# A Minibinder for Flagellar Protein FliT from Glaciimonas

The target is flagellar protein FliT from Glaciimonas.

Target sequence: MEDKSEILHCYEKMLLLTAKMLALANAGEWDAMSSVEAEFRACVEQLKTIVPSDNLSAEQLQYKKQMLQQILADDAQIRHLMMPEMTRLGDLLGYLRQRQNVNHAYGY

Starting binder sequence: MEENEDEESEEEKYAKSKFSILSRLFIQYIKYDALLEYNYVKDQKNNGGATEEEVEEAKKIAEAALAL

This is the structural model for those sequences.
């Protein structure tokens, strides 16, 4: 293994971060995800500035592809876990607001 | 706090906080997914696994997501 390209290192870090975020999502620890997401975002921003993967060998490109596939799968699973929780919270907020409005009505 | 909302509903305060966090993260993950998918499709085109039309579609999706 002769080169640890900046791109591959970035994807390796992103893979670890998405695995951590997925574990937090499975545990319902949404608050803890914010700092991990900030690290992931920094990696994404770094990727935007890095020379494209044209400099990678065929084996390195296959490695990058495998990591990217796993990152995308983890990301999809994280969003899948978020959606029902967001729906429940949205419904709860709607219910609580409706109850509050009835309590403060002008006497209708 | 003098806000009836806080006193009246610790449950509401908790739900608002979690909903806000999830909403922000969900938008960020939409952006990440679009950007990473574009990179993935570009790599597949170079290796014969995707068409130019698929790359253009992924690029447009990524551009739209960045506007969020």
């Amino acid at each position: 293994m002769e080169d640890k390209s900046e791109i591959l290192h970035c994807y390796e870090k992103m893979l670890l971060l998405t695995a951590k975020m997925l574990a937090l999502a499975n545990a319902g620890e949404w608050d803890a995800m914010s700092s991990v997401e900030a690290e992931f975002r920094a990696c994404v921003e770094q990727l935007k500035t890095i020379v494209p993967s044209d400099n990678l060998s065929a084996e390195q490109l296959q490695y990058k592809k495998q990591m990217l596939q796993q990152i995308l799968a983890d990301d999809a699973q994280i969003r899948h876990l978020m959606m029902p929780e967001m729906t429940r919270l949205g419904d709860l907020l709607g219910y609580l607001r409706q109850r509050q409005n009835v309590n403060h009505a002008y006497g209708y | 706090m003098e806000e009836n909302e806080d006193e009246e509903s610790e449950e509401e305060k908790y739900a608002k906080s979690k909903f806000s966090i999830l909403s922000r993260l969900f938008i960020q993950y939409i952006k990440y997914d679009a950007l990473l998918e574009y990179n993935y499709v570009k790599d597949q085109k170079n290796n014969g696994g995707a068409t130019e039309e698929e790359v253009e579609e992924a690029k447009k999706i990524a551009e739209a997501a960045l506007a969020l």

Nothing here was measured in a laboratory: the structures are computed models, and each effect was called from how favorably a structure prediction model rated the interface.

1. Introducing Glu5Asp into the binder was predicted to keep its affinity for the target. Each variant was built on the current lead, which at this point was the starting design. Residue 5 lies in the loop before the binder's first helix, where Glu5 only grazed the target's Gln100. Asp5 made no steady contact. The swap kept the negative charge and gave up very little, which probably explains the small effect. The starting design remained the current lead.

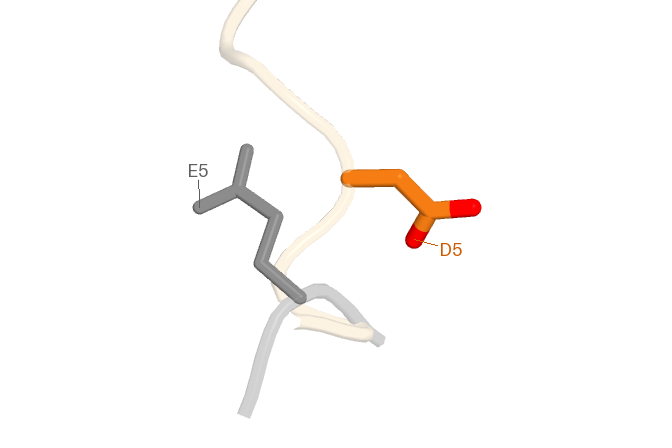
Glu5Asp in close-up, with the old side chain in gray and the new one in orange; target residues would be blue, but none lies close enough to be drawn. Here and below, any dashes link polar atoms that lie close in one sampled model; only those that persist from model to model count as bonds in the text.

2. When Tyr40Leu was put into the binder, affinity for the target was predicted to rise. Residue 40 sits toward the end of helix 1. Tyr40 had packed on the target's Lys65, Leu68 and Gln69, with a hydrogen bond to Gln69. Leu40 kept the packing on Lys65 and Leu68 but lost both contacts with Gln69. A plausible reading is that a compact, nonpolar side chain suits the surface beside Leu68 well enough to outweigh the lost hydrogen bond. This single swap was carried forward in the new current lead.

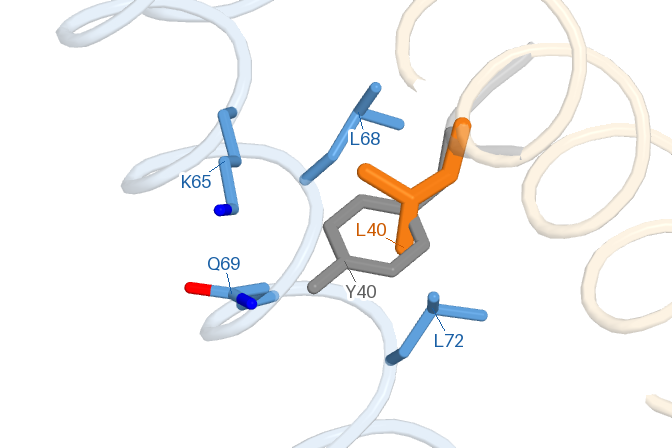
Tyr40Leu beside the target's Lys65, Leu68, Gln69 and Leu72.

3. If Glu37Leu went ahead, the current lead was predicted to remain the better binder of the target. Residue 37 is on helix 1, at the margin of the interface. Glu37 had only light contact with the target's Leu72, and so did Leu37. A leucine facing a leucine might look promising, yet no firmer packing appeared. The contacts do not explain the loss. Glu37 was kept.

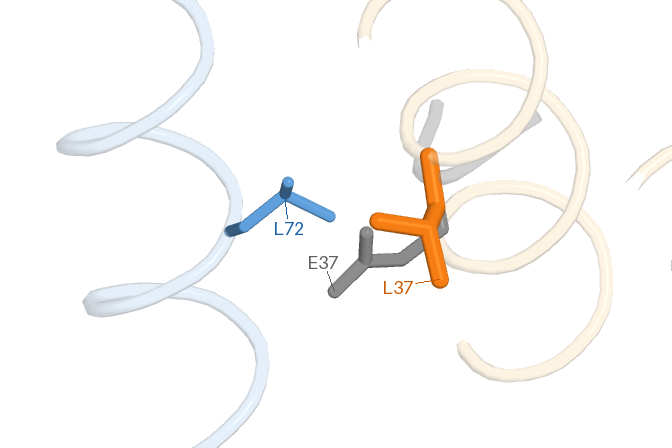
Glu37Leu near the target's Leu72.

4. It was Lys18Arg/Phe26Gln/Ile30Val/Leu36Glu that was being evaluated, and the resulting binder was predicted to be a far looser binder of the target than the current lead. All four positions are on helix 1. Before the swaps, Lys18 packed on the target's Trp30 and Leu89, Phe26 on Arg79, Met82, Met83 and Met86, and Leu36 on Met14, Leu68, Ile71 and Leu72, while Ile30 lightly touched Arg79. The model could not place the variant reliably, so its new contacts cannot be read. Putting polar Gln26 and charged Glu36 among nonpolar target residues probably hurt, but the four effects cannot be separated. The lead was unchanged.

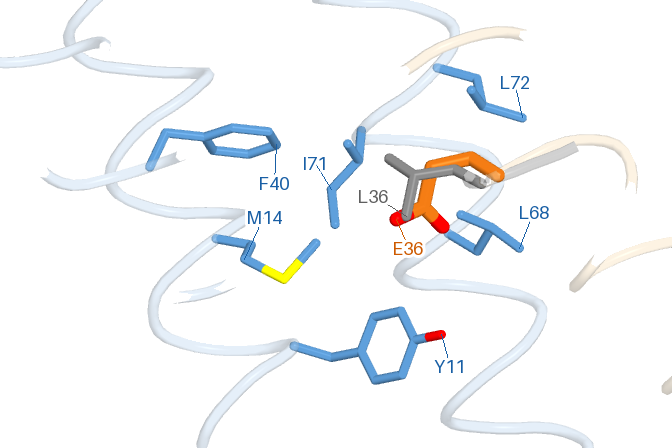
Leu36Glu among the target's Tyr11, Met14, Phe40, Leu68, Ile71 and Leu72.

5. Introducing Ala15Glu/Tyr29Met/Leu36Gln into the binder was predicted to lower its affinity for the target. On helix 1, Glu15 packed on the target's Leu89 and Leu92 where Ala15 had packed on Leu93. Met29 kept Asp75, Ile78 and Arg79 but lost Met21, Met33 and Met82. Gln36 held only Leu68, having lost Met14, Ile71 and Leu72. Elsewhere, Tyr14 gained a hydrogen bond to Asp31, while Arg24 lost its salt bridge with Glu37. The polar glutamine was probably a poor match for the nonpolar site around residue 36, though no swap was tested alone. The lead stayed as it was.

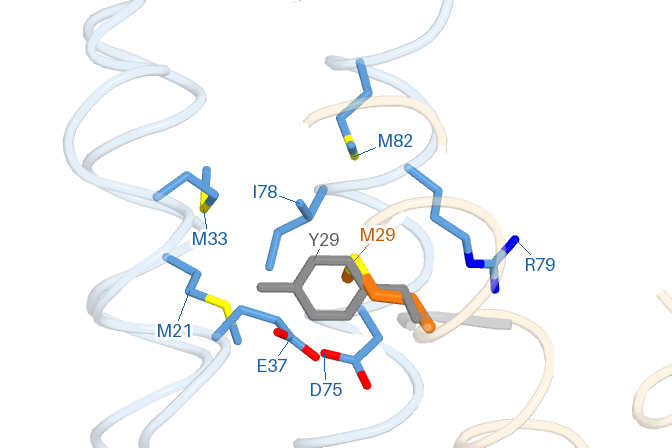
Tyr29Met with the target's Met21, Met33, Glu37, Asp75, Ile78, Arg79 and Met82.

6. When Leu22Arg/Leu25Ala/Tyr29Trp was put into the binder, affinity for the target was predicted to fall sharply. These helix 1 residues had formed a continuous stretch of contact: Leu22 with the target's Trp30, Met82, Glu85 and Met86; Leu25 with Glu37 and Met82; and Tyr29 with Met21, Met33, Asp75, Ile78, Arg79 and Met82. No reliable placement emerged for the variant. The three swaps brought in a charge, removed bulk and added bulk, respectively, and any of these could have disturbed the packing. The lead was retained.

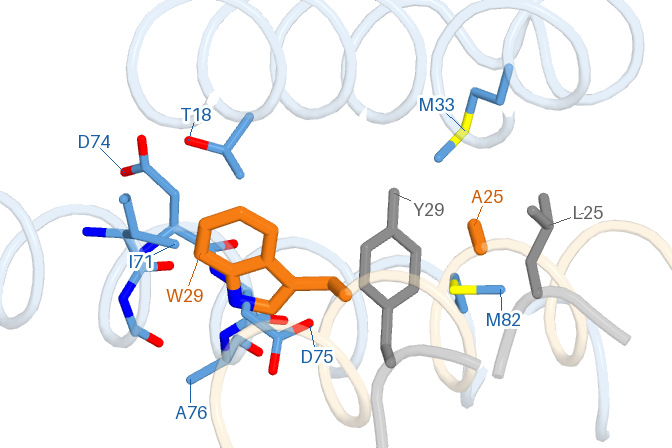
Tyr29Trp and Leu25Ala, with the target's Met33, Ile71, Leu72, Asp75 and Met82 among the residues drawn.

7. If Lys18Arg/Phe26Tyr/Gln44Glu went ahead, the current lead was predicted to be outperformed as a binder of the target. On helix 1, Arg18 kept the packing on the target's Trp30 and Leu89 and added a salt bridge with Asp31. Tyr26 preserved all of Phe26's contacts, with Arg79, Met82, Met83 and Met86. Gln44 had made no steady contact, whereas Glu44 packed on Lys65 and formed a salt bridge with it. The new pairings of opposite charge offer a likely reason, but the gain belongs to the set. All three swaps joined Leu40 in the new current lead.

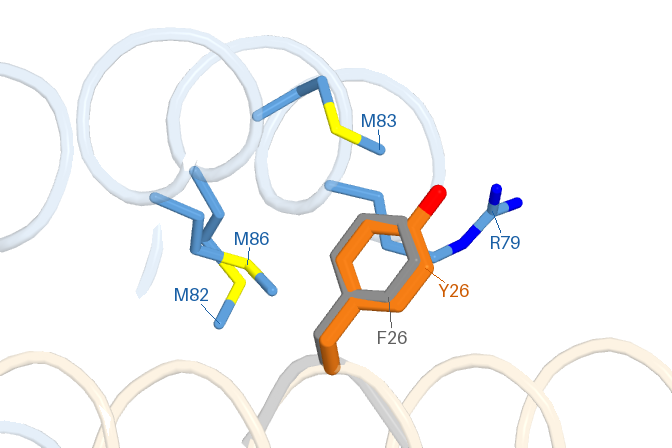
Phe26Tyr against the target's Arg79, Met82, Met83 and Met86.

8. It was Glu11His/Ala15Gly/Tyr32Met that was being evaluated, and the resulting binder was predicted to be a far looser binder of the target than the current lead. All three swaps thinned contacts along helix 1. His11 only grazed the target's Leu96, where Glu11 had packed on Leu92 and Leu96, and Gly15 lost Ala15's firm packing on Leu93. Met32 still packed on Phe40, Arg41 and Val44, but Tyr32's packing on Glu37 and hydrogen bond to it were gone. A new salt bridge between Glu8 and Arg99 did not compensate. Methionine's inability to replace that hydrogen bond may have contributed. The lead was kept.

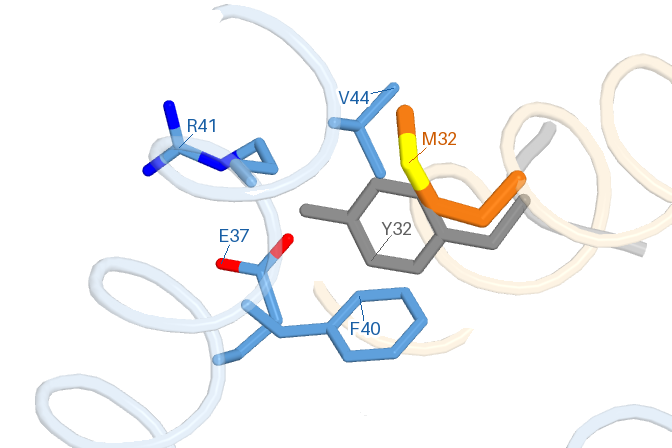
Tyr32Met with the target's Glu37, Phe40, Arg41 and Val44.

9. Introducing Arg18Asn/Leu25Val/Leu35Met/Leu36Ile into the binder was predicted to keep its affinity for the target. Asn18 lost Arg18's salt bridge with the target's Asp31 and its firm packing on Trp30 and Leu89. Val25 exchanged Met33 for Met82 while holding Glu37. Met35 packed on Val44, which Leu35 had only brushed, and Ile36 packed on Leu68, Ile71 and Leu72, giving up Met14. The nonpolar replacements perhaps offset the weaker contacts at residue 18. None of the swaps was carried forward.

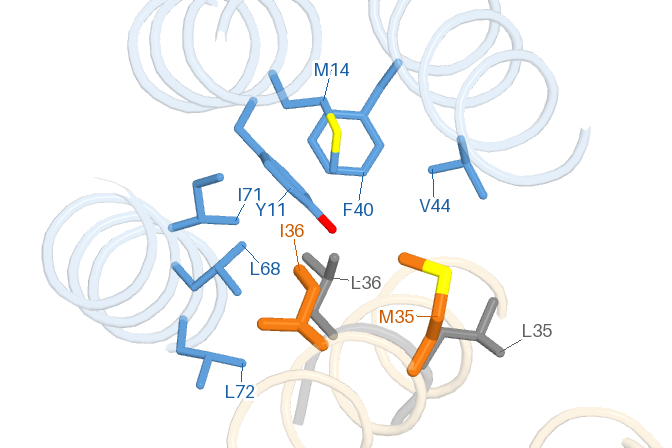
Leu36Ile and Leu35Met near the target's Tyr11, Met14, Phe40, Val44, Leu68, Ile71 and Leu72.

10. When Leu25Phe/Tyr29Phe/Leu35Phe was put into the binder, affinity for the target was predicted to hold. The new rings made more contacts: Phe25 added the target's Ser34 and Met82 to Met33 and Glu37, Phe29 added Met82 to Met21, Asp75, Ile78 and Arg79, and Phe35 packed on Val44, Leu47 and Lys48. The backbone of Asp33 also gained a hydrogen bond to Asp75. Why these additions brought no predicted gain is not clear from the contacts. The lead stayed in place.

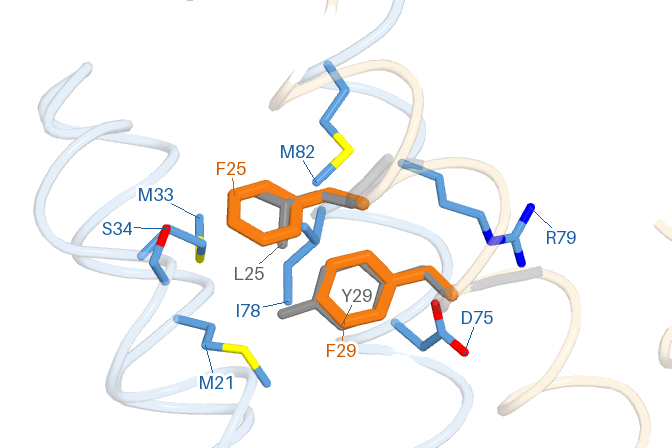
Tyr29Phe and Leu25Phe with the target's Met21, Met33, Ser34, Asp75, Ile78, Arg79 and Met82.

11. If Ala15Gln went ahead, the current lead was predicted to be matched as a binder of the target. Gln15, on helix 1, packed on the target's Leu92 as well as Leu93, the one residue Ala15 had packed on. Nearby, Glu12 lost its packing on Leu96, and Arg18 lost its packing on Trp30 and Leu89. The longer side chain's extra contact was probably balanced by these losses. Ala15 was retained.

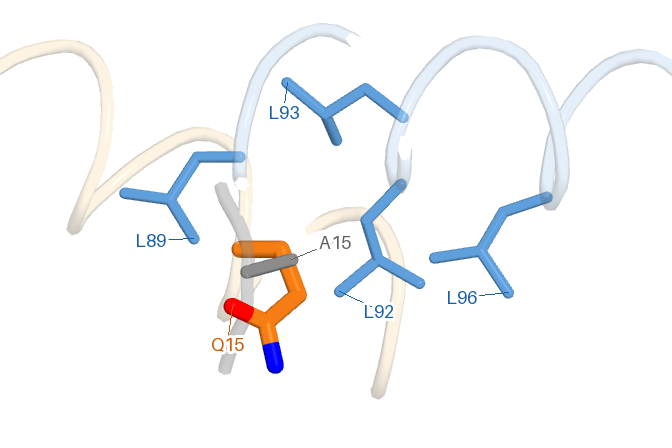
Ala15Gln beside the target's Leu89, Leu92, Leu93 and Leu96.

12. It was Glu2Asp/Glu3Val/Tyr29Leu/Ala62Tyr that was being evaluated, and the resulting binder was predicted to be a tighter binder of the target than the current lead. On helix 1, Leu29 kept Tyr29's packing on the target's Asp75, Ile78 and Arg79 but gave up Met21. In the loop at the start of the chain, Asp2, like Glu2, made no steady contact, while Val3 lightly touched Tyr108. Tyr62, on helix 2, grazed Lys48. Leucine may simply fit beside Ile78, but no single swap can claim the gain. All four were carried into the new current lead.

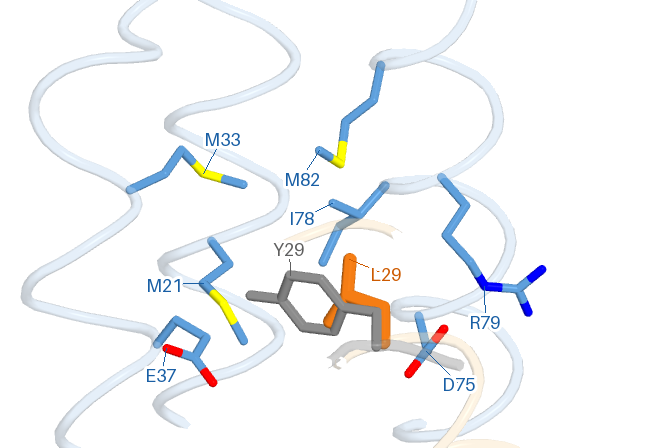
Tyr29Leu with the target's Met21, Met33, Glu37, Asp75, Ile78, Arg79 and Met82.

13. Introducing Leu22Lys/Leu25Tyr/Tyr32Gln into the binder was predicted to lower its affinity for the target by a wide margin. On helix 1, Lys22 still packed on the target's Trp30, Met82, Glu85 and Met86, and Tyr25 still packed on Met33, Glu37 and Met82. Gln32 kept Phe40 and Val44 but lost Arg41, along with both the packing on Glu37 and the hydrogen bond to it. Placing lysine's charge among largely nonpolar neighbors was a probable cost, as was the loss at residue 32, though their shares are unknown. The lead was unchanged.

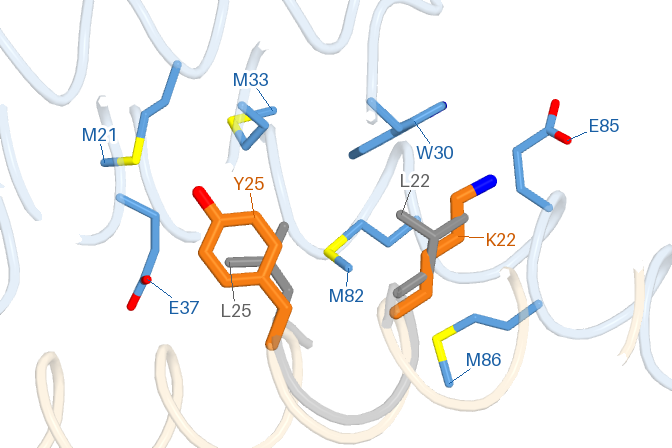
Leu22Lys and Leu25Tyr with the target's Met21, Trp30, Met33, Glu37, Met82, Glu85 and Met86.

14. When Leu25Ile was put into the binder, affinity for the target was predicted to hold. Ile25 kept Leu25's packing on the target's Met33, Glu37 and Met82 and added Ser34, while the binder's Arg24 gained a salt bridge with Glu37. The two side chains are equally large and both nonpolar, which probably explains the similar result. Leu25 remained in the lead.

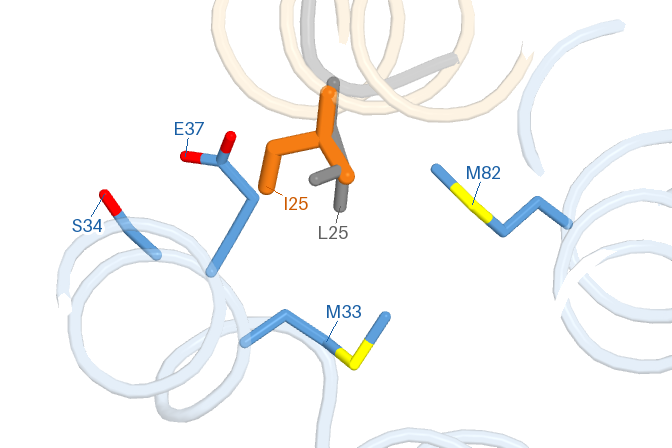
Leu25Ile with the target's Met33, Ser34, Glu37 and Met82.

15. If Glu5Gly/Arg18Lys/Leu40Ile went ahead, the current lead was predicted to be matched as a binder of the target. Gly5, in the loop, grazed the target's His104 just as Glu5 had. On helix 1, Lys18 kept the salt bridge with Asp31 but not the one with Glu85, and Ile40 packed on Leu68 without Leu40's contact with Lys65. The swaps preserved the positive charge at 18 and the nonpolar character at 40, a likely reason for the small effect. None was carried forward.

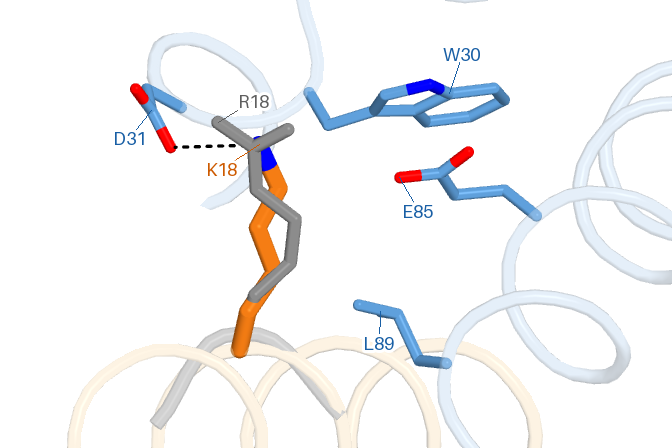
Arg18Lys near the target's Trp30, Asp31, Glu85 and Leu89.

16. It was Tyr14Glu/Gln28His/Tyr32Ile/Leu36Arg that was being evaluated, and the resulting binder was predicted to be a far looser binder of the target than the current lead. The whole binder shifted on the target. Along helix 1, Glu14 lost Tyr14's light touch on Asp31, while His28 gained packing on Met21, Glu37 and Phe40. Ile32 kept only Phe40, losing Glu37, Arg41 and Val44, and Arg36 kept only Leu72, losing Met14, Leu68 and Ile71. Arginine's charge was probably unwelcome in that nonpolar site, but the swaps were not separated. The lead stood.

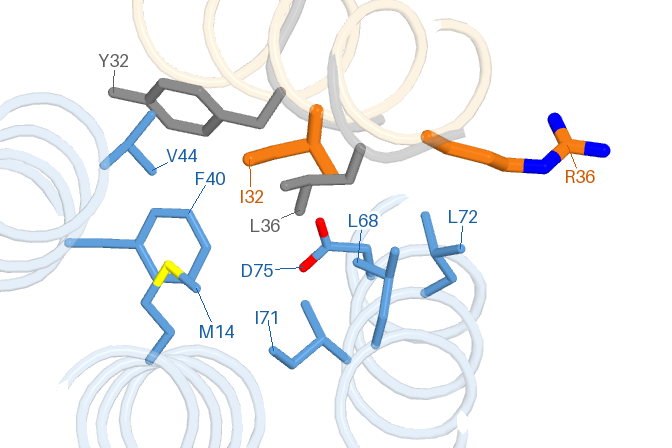
Tyr32Ile and Leu36Arg with the target's Met14, Phe40, Val44, Leu68, Ile71, Leu72 and Asp75.

The best design overall was therefore the variant from paragraph 12, predicted to bind far more tightly than the starting design. It carried Glu2Asp/Glu3Val/Lys18Arg/Phe26Tyr/Tyr29Leu/Tyr40Leu/Gln44Glu/Ala62Tyr.

Final binder sequence: MDVNEDEESEEEKYAKSRFSILSRLYIQLIKYDALLEYNLVKDEKNNGGATEEEVEEAKKIYEAALAL

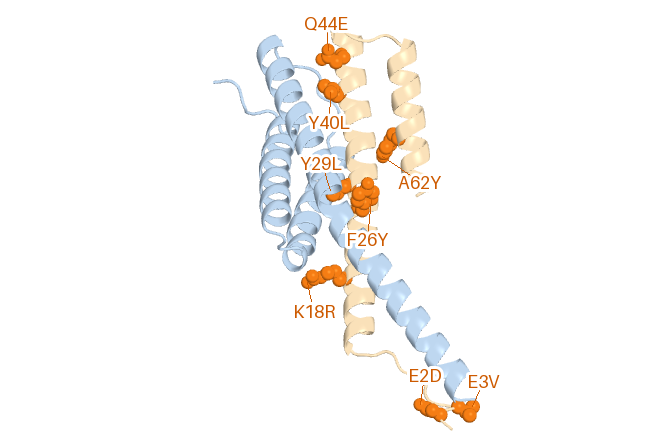
The whole final complex, with the target in pale blue, the binder in pale orange, and the side chains that differ from the start as orange spheres.

What this target wants, as far as the predictions show, is a largely nonpolar face on helix 1 with charges placed at its edges. Position 36 gave the most consistent signal: leucine, or isoleucine in a mixed variant, was favored beside the target's Met14, Leu68, Ile71 and Leu72, while every variant with Glu, Gln or Arg there fared worse. Position 22 also appears to favor leucine, since both variants with a positive charge there fell far behind. Position 25 tolerated Ile alone, and Val or Phe in company; Ala and Tyr appeared only in variants that did much worse.

Tyr32 is best kept: variants with Met, Gln or Ile all lost its hydrogen bond to the target's Glu37 and fared far worse, always alongside other swaps. Position 40 favored leucine over tyrosine in a direct test. Position 29 accepted Leu or Phe within mixed variants, while those with Met or Trp declined. At 26, an aromatic side chain is the safer choice.

At the edges, Arg18 facing the target's Asp31 and Glu85, and Glu44 facing Lys65, match opposite charges, although Asn18 was also tolerated in a mixed variant. Position 5 mattered little, and Glu37 is better left alone. The predictions advise most strongly against placing charge in the nonpolar center of helix 1's contact face, and against giving up Tyr32.